The binder covers a largely helical surface, rich in aromatic and aliphatic side chains, on a molecular chaperone from Cellvibrionaceae. The sequence shown may be a single domain of that protein.

Target: MENPFLTPLEQVLSAAGPWSEHQLLGILVEQGLLSADYGRDSLALFQAHFLVMNALYSLQQTAQNKGRQLEITALRVQWLPMVENSKSANEVELSDRSLSDYYLDFENFNGASQASVEDLLSSFWRRYIAQDDKQAALAVLDLEGSSDFAAIKKRYRQLAMEHHPDRGGDATQLSDINDAYETLKRCFHRTER

Starting 63-residue minibinder: MSELEKLAEKYRSDRLKMLILDFAIIFIRSGGDDDDEVQEILEEIMEELKERFEAIVEEIEEE

The two are predicted to dock like this:
């Protein structure tokens, strides 16, 4: 399958950057290659995004053979010097590999539907909410992210007693402690299965 | 409700949806790995998501 965005985006990126993905999509609309209503539904948006990312990762892959590095993020697409050695480089490598593998495989484009794109969006929020809720709940109990449930239960008992109204505790703090413990009970039931 | 989820509901932006799609793909492809090093990297990627999400919101508010 040929990607009609490849050559136009290569030409845009030869000019001074950086560019956001939003700006690149706008250029493709201006050139008549992309419909102005590409955001009309989740499938149309996914397809526009897929073709842009496919073109960008194709350019990145070709450029690596020539000693150039293409930064690809929603906010910034630009050519970079090939000199970065850090923890951030490991992060970029994992994210780029995951995205490159996905977007370079046109089976993911051809197999997409409105329903599958909606499921993909929903899966993110389910993971984010669960992960964010667990970490926030652990923080309320002043516990590390590696704590097991026995440690959580012990800490909860300590805090609930310490903040009990009979001891002058703040009802808001006790309510927060109880809510955090309920959240963690749910998280560990899913984890333990 | 998380701060990020509140912002996503408030703005309902195509730009935010595209960002979310990318992170969903990263987590689906890597999130089931039980390697501690992979999980640490995914936590760092989640923090980067929050930064990028907030930056997009700022750009929207300036428009």
């Amino acid at each position: 399958m040929e990607n009609p965005f490849l050559t136009p985006l290569e030409q845009v990126l030869s000019a001074a950057g950086p560019w956001s993905e939003h700006q690149l999509l706008g250029i493709l609309v201006e050139q008549g290659l992309l419909s102005a209503d590409y955001g009309r539904d989740s499938l149309a948006l996914f397809q526009a995004h897929f073709l842009v990312m496919n073109a960008l990762y194709s350019l990145q892959q070709t450029a690596q053979n020539k000693g150039r590095q293409l930064e690809i993020t929603a906010l910034r697409v630009q050519w970079l010097p090939m000199v970065e050695n850090s923890k951030s480089a490991n992060e970029v490598e994992l994210s780029d590999r995951s995205l490159s593998d996905y977007y370079l495989d046109f089976e993911n484009f051809n197999g997409a539907s409105q329903a599958s794109v909606e499921d993909l969006l929903s899966s993110f929020w389910r993971r984010y909410i669960a992960q964010d809720d667990k970490q926030a709940a652990l923080a309320v109990l002043d516990l590390e992210g590696s704590s097991d449930f026995a440690a959580i239960k012990k800490r909860y008992r300590q805090l609930a007693m310490e903040h009990h109204p009979d001891r002058g505790g703040d009802a808001t703090q006790l309510s927060d402690i109880n809510d955090a413990y309920e959240t963690l009970k749910r998280c560990f039931h899913r984890t333990e299965r | 409700m998380s701060e990020l989820e509140k912002l996503a509901e408030k703005y309902r932006s195509d730009r935010l949806k595209m960002l979310i799609l990318d992170f969903a793909i990263i987590f689906i492809r890597s999130g089931g790995d039980d390697d501690d090093e992979v999980q640490e990297i995914l936590e760092e990627i989640m923090e980067e998501l929050k930064e990028r999400f907030e930056a997009i919101v700022e750009e929207i508010e300036e428009e």

The binder's second helix lies across target L45, F46, H49, L99, Y103, L121 and F124. Its first helix meets target W125 and Y128, while its third reaches target L75, L94 and Y128. All structures and binding outcomes here come from computation, not experiment. Each variant makes substitutions in the working design, the best binder up to that point.

## Variant 1: S13->R

Binder S13 sits in the loop before the second helix and has no persistent target contact. With arginine there, the variant scores far below the starting design. R13 makes no lasting contact either. Elsewhere, binder D33 gains a salt bridge to target R127, while binder L4, F27 and I41 lose packing. The loop may affect how the helices sit, but no local contact explains the loss.

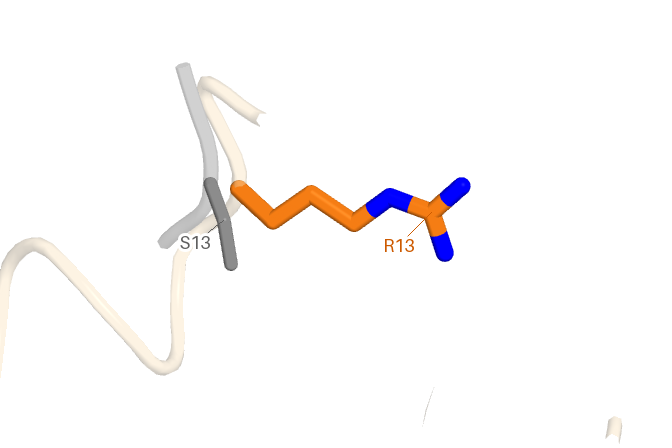
S13->R, with the old side chain gray and the new one orange; target residues, otherwise blue, are too distant to appear. Only one of the repeated predictions is pictured each time, with dashes for its possible hydrogen bonds; only those that persist from model to model count as bonds in the text.

## Variant 2: E5->Q

In the first helix, binder E5 rests against target W125. Glutamine leaves the modelled interaction essentially unchanged, and the substitution is not kept. Q5 touches the same tryptophan, suggesting that the negative charge matters little here.

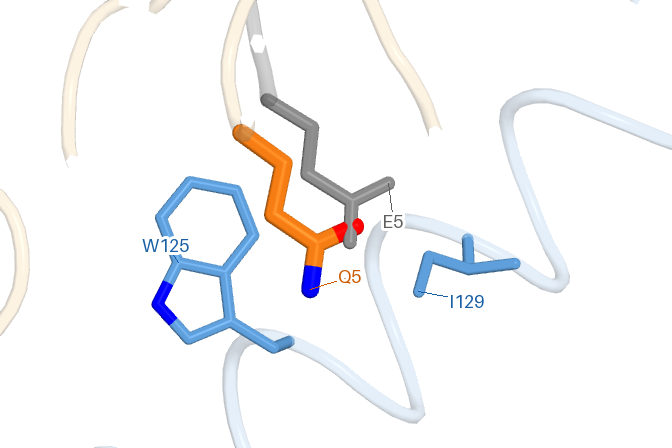
E5->Q beside target W125 and I129.

## Variant 3: D14->E + M18->P + I20->V

All three positions lie in the second helix. Binder D14 touches target L45, M18 meets target E21, L25, L45 and H49, and I20 sits against target L121, F124 and W125. The modelled interaction gets much weaker. E14 moves to target Y38, P18 retains only target L45 and H49, and V20 keeps its partners. Proline lacks a backbone hydrogen-bond donor and may disturb the helix, although its effect is not isolated.

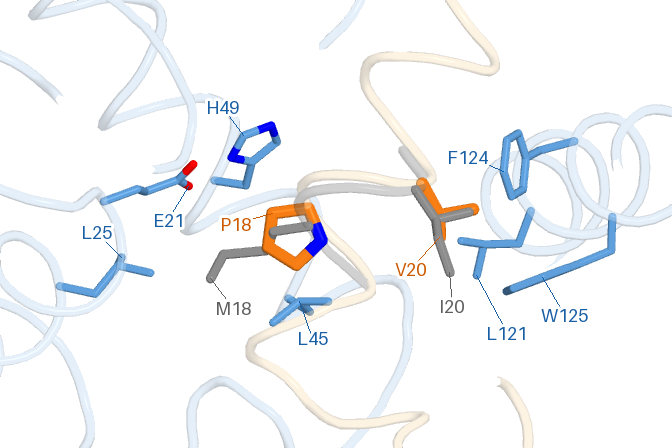
M18->P + I20->V with target E21, L25, L45, H49, L121, F124 and W125.

## Variant 4: S2->T + M18->P + I56->V

Binder S2, near the N-terminus, touches target Y128, and third-helix I56 touches target L75. M18 again starts in the patch around target L45 and H49. By the score, this combination is far inferior. T2 and V56 lose steady contact, and P18 reaches only target E21 and H49. Replacing a long, flexible methionine with proline is again a plausible cause, but the other losses may contribute.

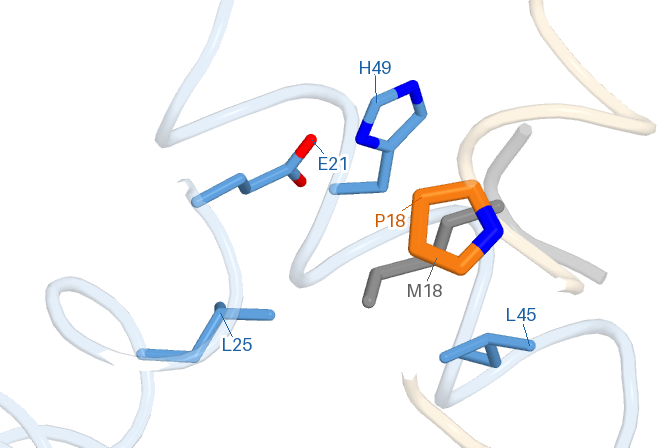
M18->P among target E21, L25, L45 and H49.

## Variant 5: L4->D + I25->V + K50->E

Each helix receives a substitution. Binder L4 contacts target W125 and Y128, I25 contacts target L99, Y102, Y103 and L120, and K50 lies against target Y128. The variant scores far below the working design. The binder shifts, D4 and E50 disengage, and V25 keeps only target L99 and Y102. Carboxylates probably suit the aromatic surface poorly, and valine may underfill its site.

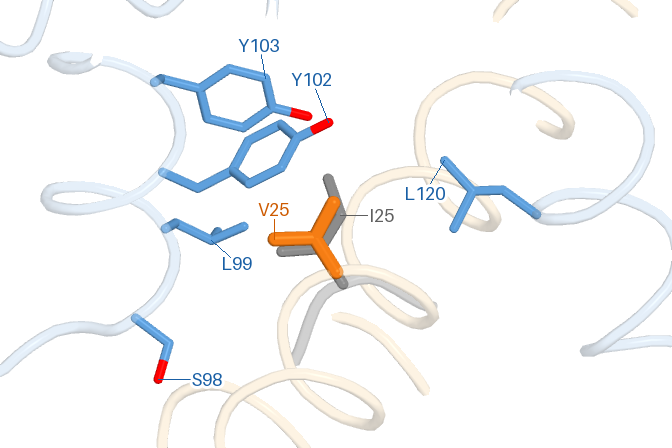
I25->V with target S98, L99, Y102, Y103 and L120.

## Variant 6: S2->T + L21->F + R29->K

Binder S2 touches target Y128. In the second helix, L21 meets target F46, L120 and L121, while R29 hydrogen-bonds to the backbone of target S98 and pairs with target D101. The modelled interaction gets stronger, and this becomes the working design.

F21 now contacts target L45, F46, H49, V117 and L121. T2 adds target D132, K29 keeps only packing against target S98, and binder Q39 gains a hydrogen bond to target K134. The phenyl ring plausibly fills a mostly hydrophobic pocket better than leucine, though the gain cannot be assigned to one substitution.

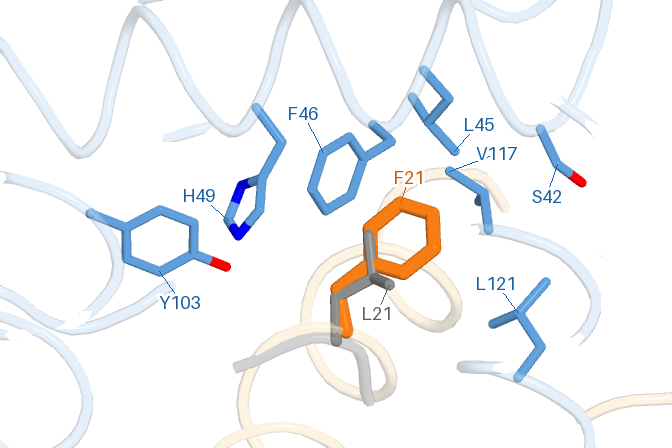
L21->F among target L45, F46, H49, V117 and L121.

## Variant 7: L4->I + I20->V + I26->L

Binder L4 lies on target W125 and Y128, I20 on target L121, F124 and W125, and second-helix I26 on target L99. The result is greatly inferior by the score. I4 loses target W125, as does binder A8, while V20 keeps its partners and L26 adds target S95. All three remain aliphatic, so size or branching is the likely issue.

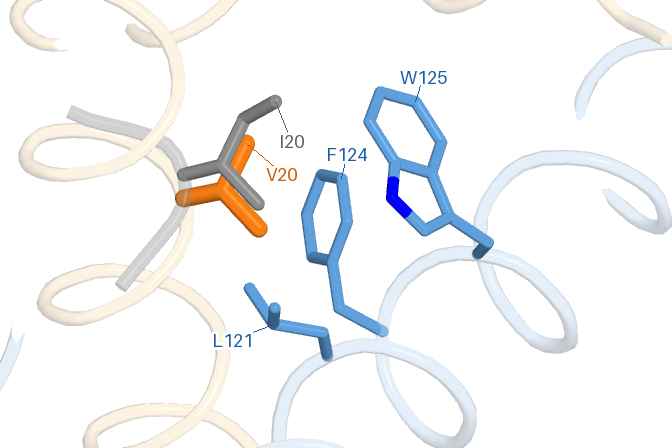
I20->V facing target L121, F124 and W125.

## Variant 8: I20->V

Here binder I20, against target L121, F124 and W125, is changed alone. Removing a single methylene makes the modelled interaction much weaker. Valine has the same neighbours, but binder F27 loses its backbone hydrogen bond to target R127 and its contact with target Y128. The shorter side chain probably fits less snugly, which could also contribute to the losses in variants 3 and 7.

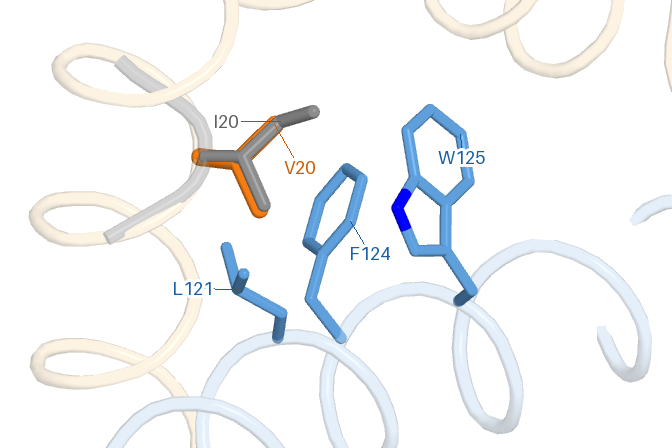
I20->V beside target L121, F124 and W125.

## Variant 9: F21->H + F23->W + G31->Y

Binder F21 occupies the pocket around target F46, and nearby F23 touches target F124. G31, in the following loop, makes a backbone hydrogen bond to target R127. This variant falls far below the working design by the score. The binder cannot be placed reliably, so its new contacts are unknown. A polar ring in the pocket, added bulk or lost glycine flexibility could each be responsible.

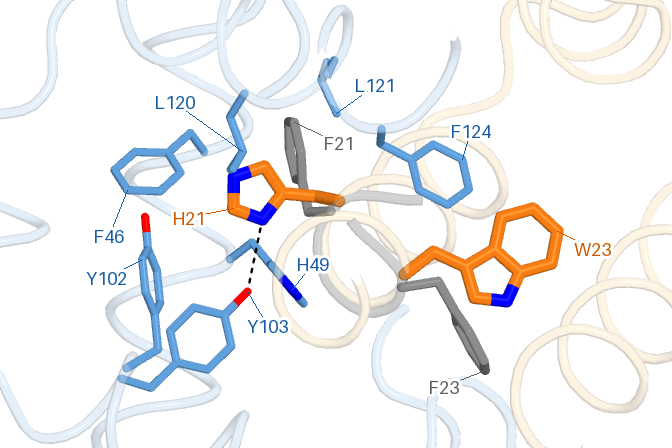
F21->H + F23->W with target F46, H49, Y102, Y103, L120, L121 and F124.

## Variant 10: K17->Q

Early in the second helix, binder K17 contacts target L45 and L121. Glutamine scores above the working design and is carried forward. Q17 touches the same leucines, so the contacts alone do not explain the gain. A neutral amide may be easier to accommodate beside them than a charged amine.

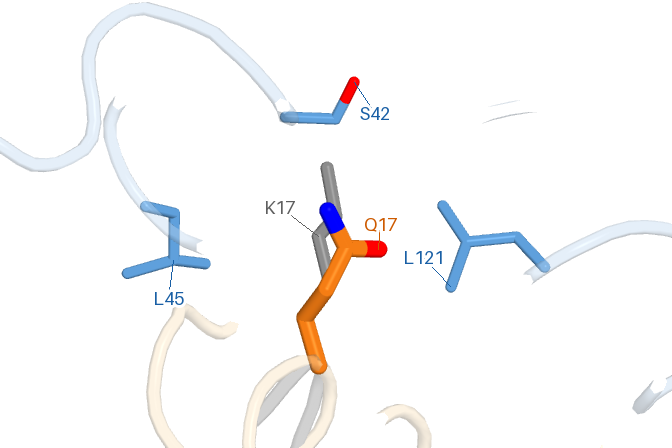
K17->Q near target S42, L45 and L121.

## Variant 11: L4->I + R52->T + E59->I

Binder L4 rests on target W125 and Y128. In the third helix, R52 grazes target T73, and E59 just reaches target S20 and L75. A much weaker modelled interaction follows. The binder moves, none of the new side chains holds a contact, and binder T2 leaves target Y128 and D132. As in variant 7, isoleucine at position 4 misses target W125, suggesting a poor fit, though the other substitutions may share the blame.

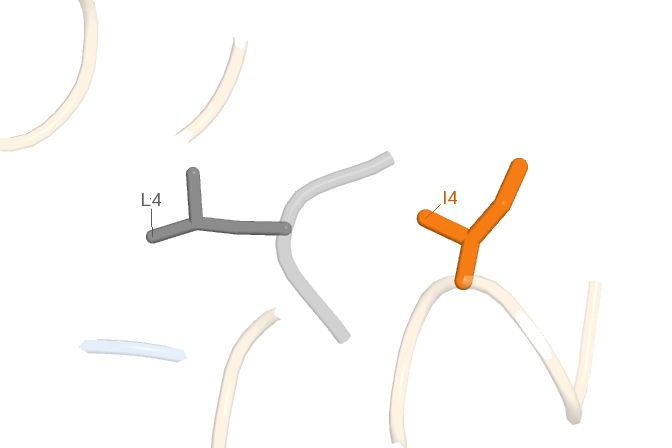
L4->I, with the old binder overlaid on the new pose and no target residue near enough to show.

## Variant 12: R52->M

Binder R52 makes only marginal contact with target T73. Methionine proves far inferior by the score. M52 finds no steady partner, and the binder repositions, with I41, L42 and K50 losing target L94, R127 and Y128, respectively. Arginine may help orient the third helix, but its slight direct contact does not explain so large an effect.

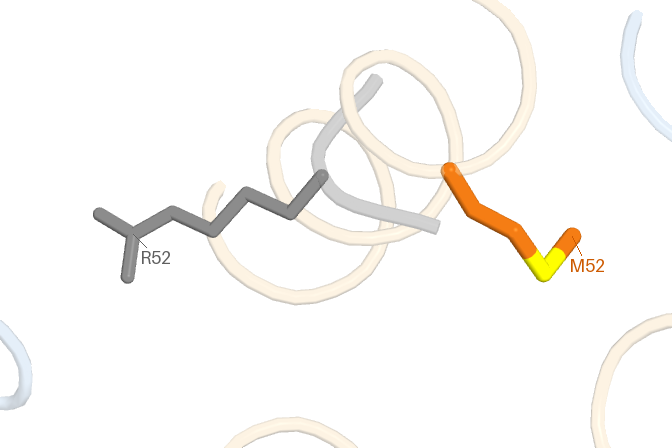
R52->M, with the old binder superposed on the new pose and no target residue in range.

## Variant 13: E43->D + R52->Y + E59->K

Along the third helix, binder E43 touches target G145, R52 brushes target T73, and E59 skims target S20 and L75. The variant scores far below the working design. None of the replacements engages the target, and the shifted binder loses contacts at T2 and E5. Removing R52 may be enough, given variant 12, although the shortened acid and the charge reversal could also matter.

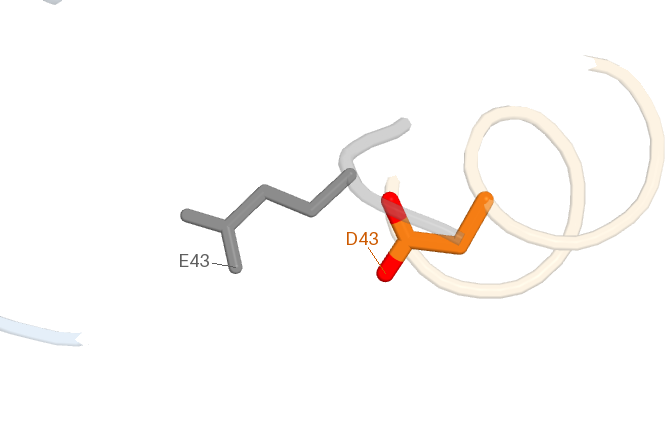
E43->D, with the old binder laid over the new pose and no target residue nearby.

## Variant 14: E5->A

In the working design, binder E5 now lies against target W125 and I129. With alanine, the modelled interaction gets much weaker. A5 keeps target W125 but no longer reaches I129. Since glutamine is tolerated in the starting design, side-chain length probably matters more than charge.

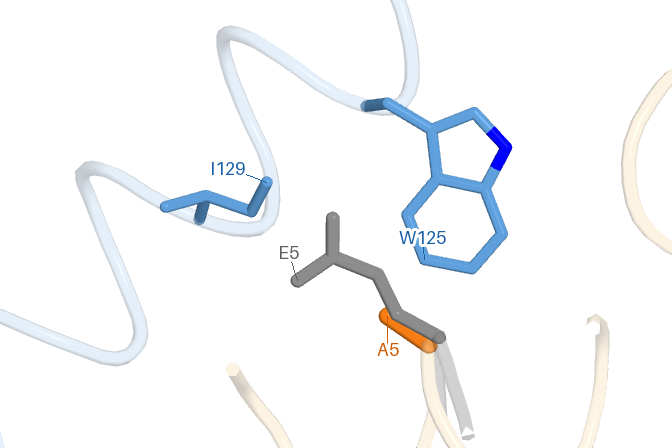
E5->A beside target W125 and I129.

## Variant 15: I26->V + I28->Q + K29->M

Near the end of the second helix, binder I26 contacts target S95 and L99, I28 grazes target L120 and S123, and K29 touches target S98. The combination is far inferior by the score. V26 meets target S98 and L99, Q28 brushes target L120, and M29 adds target Y102. The binder shifts, and its T2 and L4 lose target Y128. Local repacking may come at the expense of these distant contacts.

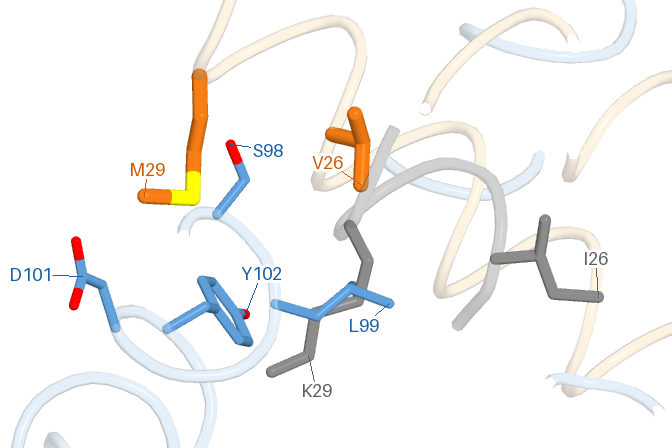
I26->V + K29->M near target S98, L99, D101 and Y102, with the old binder overlaid on the new pose.

## The resulting design

Variant 10 is the best overall. It carries S2->T + K17->Q + L21->F + R29->K and scores far above the starting design, with a confidently predicted interface.

Final sequence: MTELEKLAEKYRSDRLQMLIFDFAIIFIKSGGDDDDEVQEILEEIMEELKERFEAIVEEIEEE

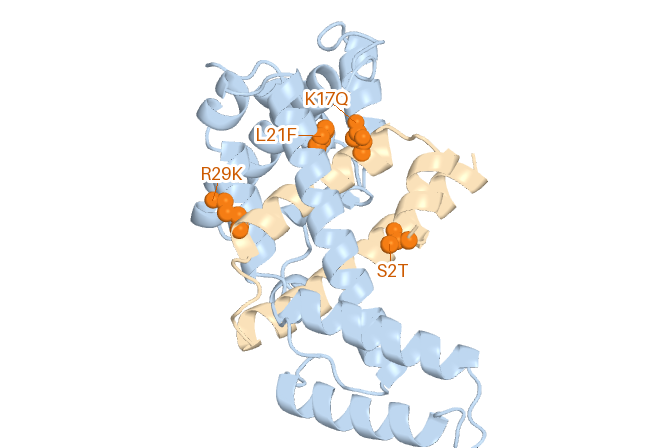
The final complex, with the target pale blue, the binder pale orange and the substituted side chains as orange spheres.

The predictions favor a binder whose second helix fills the target's hydrophobic surface with M18, I20, F21 and I25, while D22 hydrogen-bonds to target H49 and Y103. Single substitutions support glutamine over lysine at binder position 17, isoleucine over valine at 20, a long side chain at 5 and arginine over methionine at 52. Support for phenylalanine at 21, methionine at 18, isoleucine at 25 and leucine at 4, against target W125 and Y128, comes only from combined changes. With the same caution, the predictions favor avoiding proline at 18, histidine at 21 and changes that pull the binder's N-terminal end off those aromatic rings.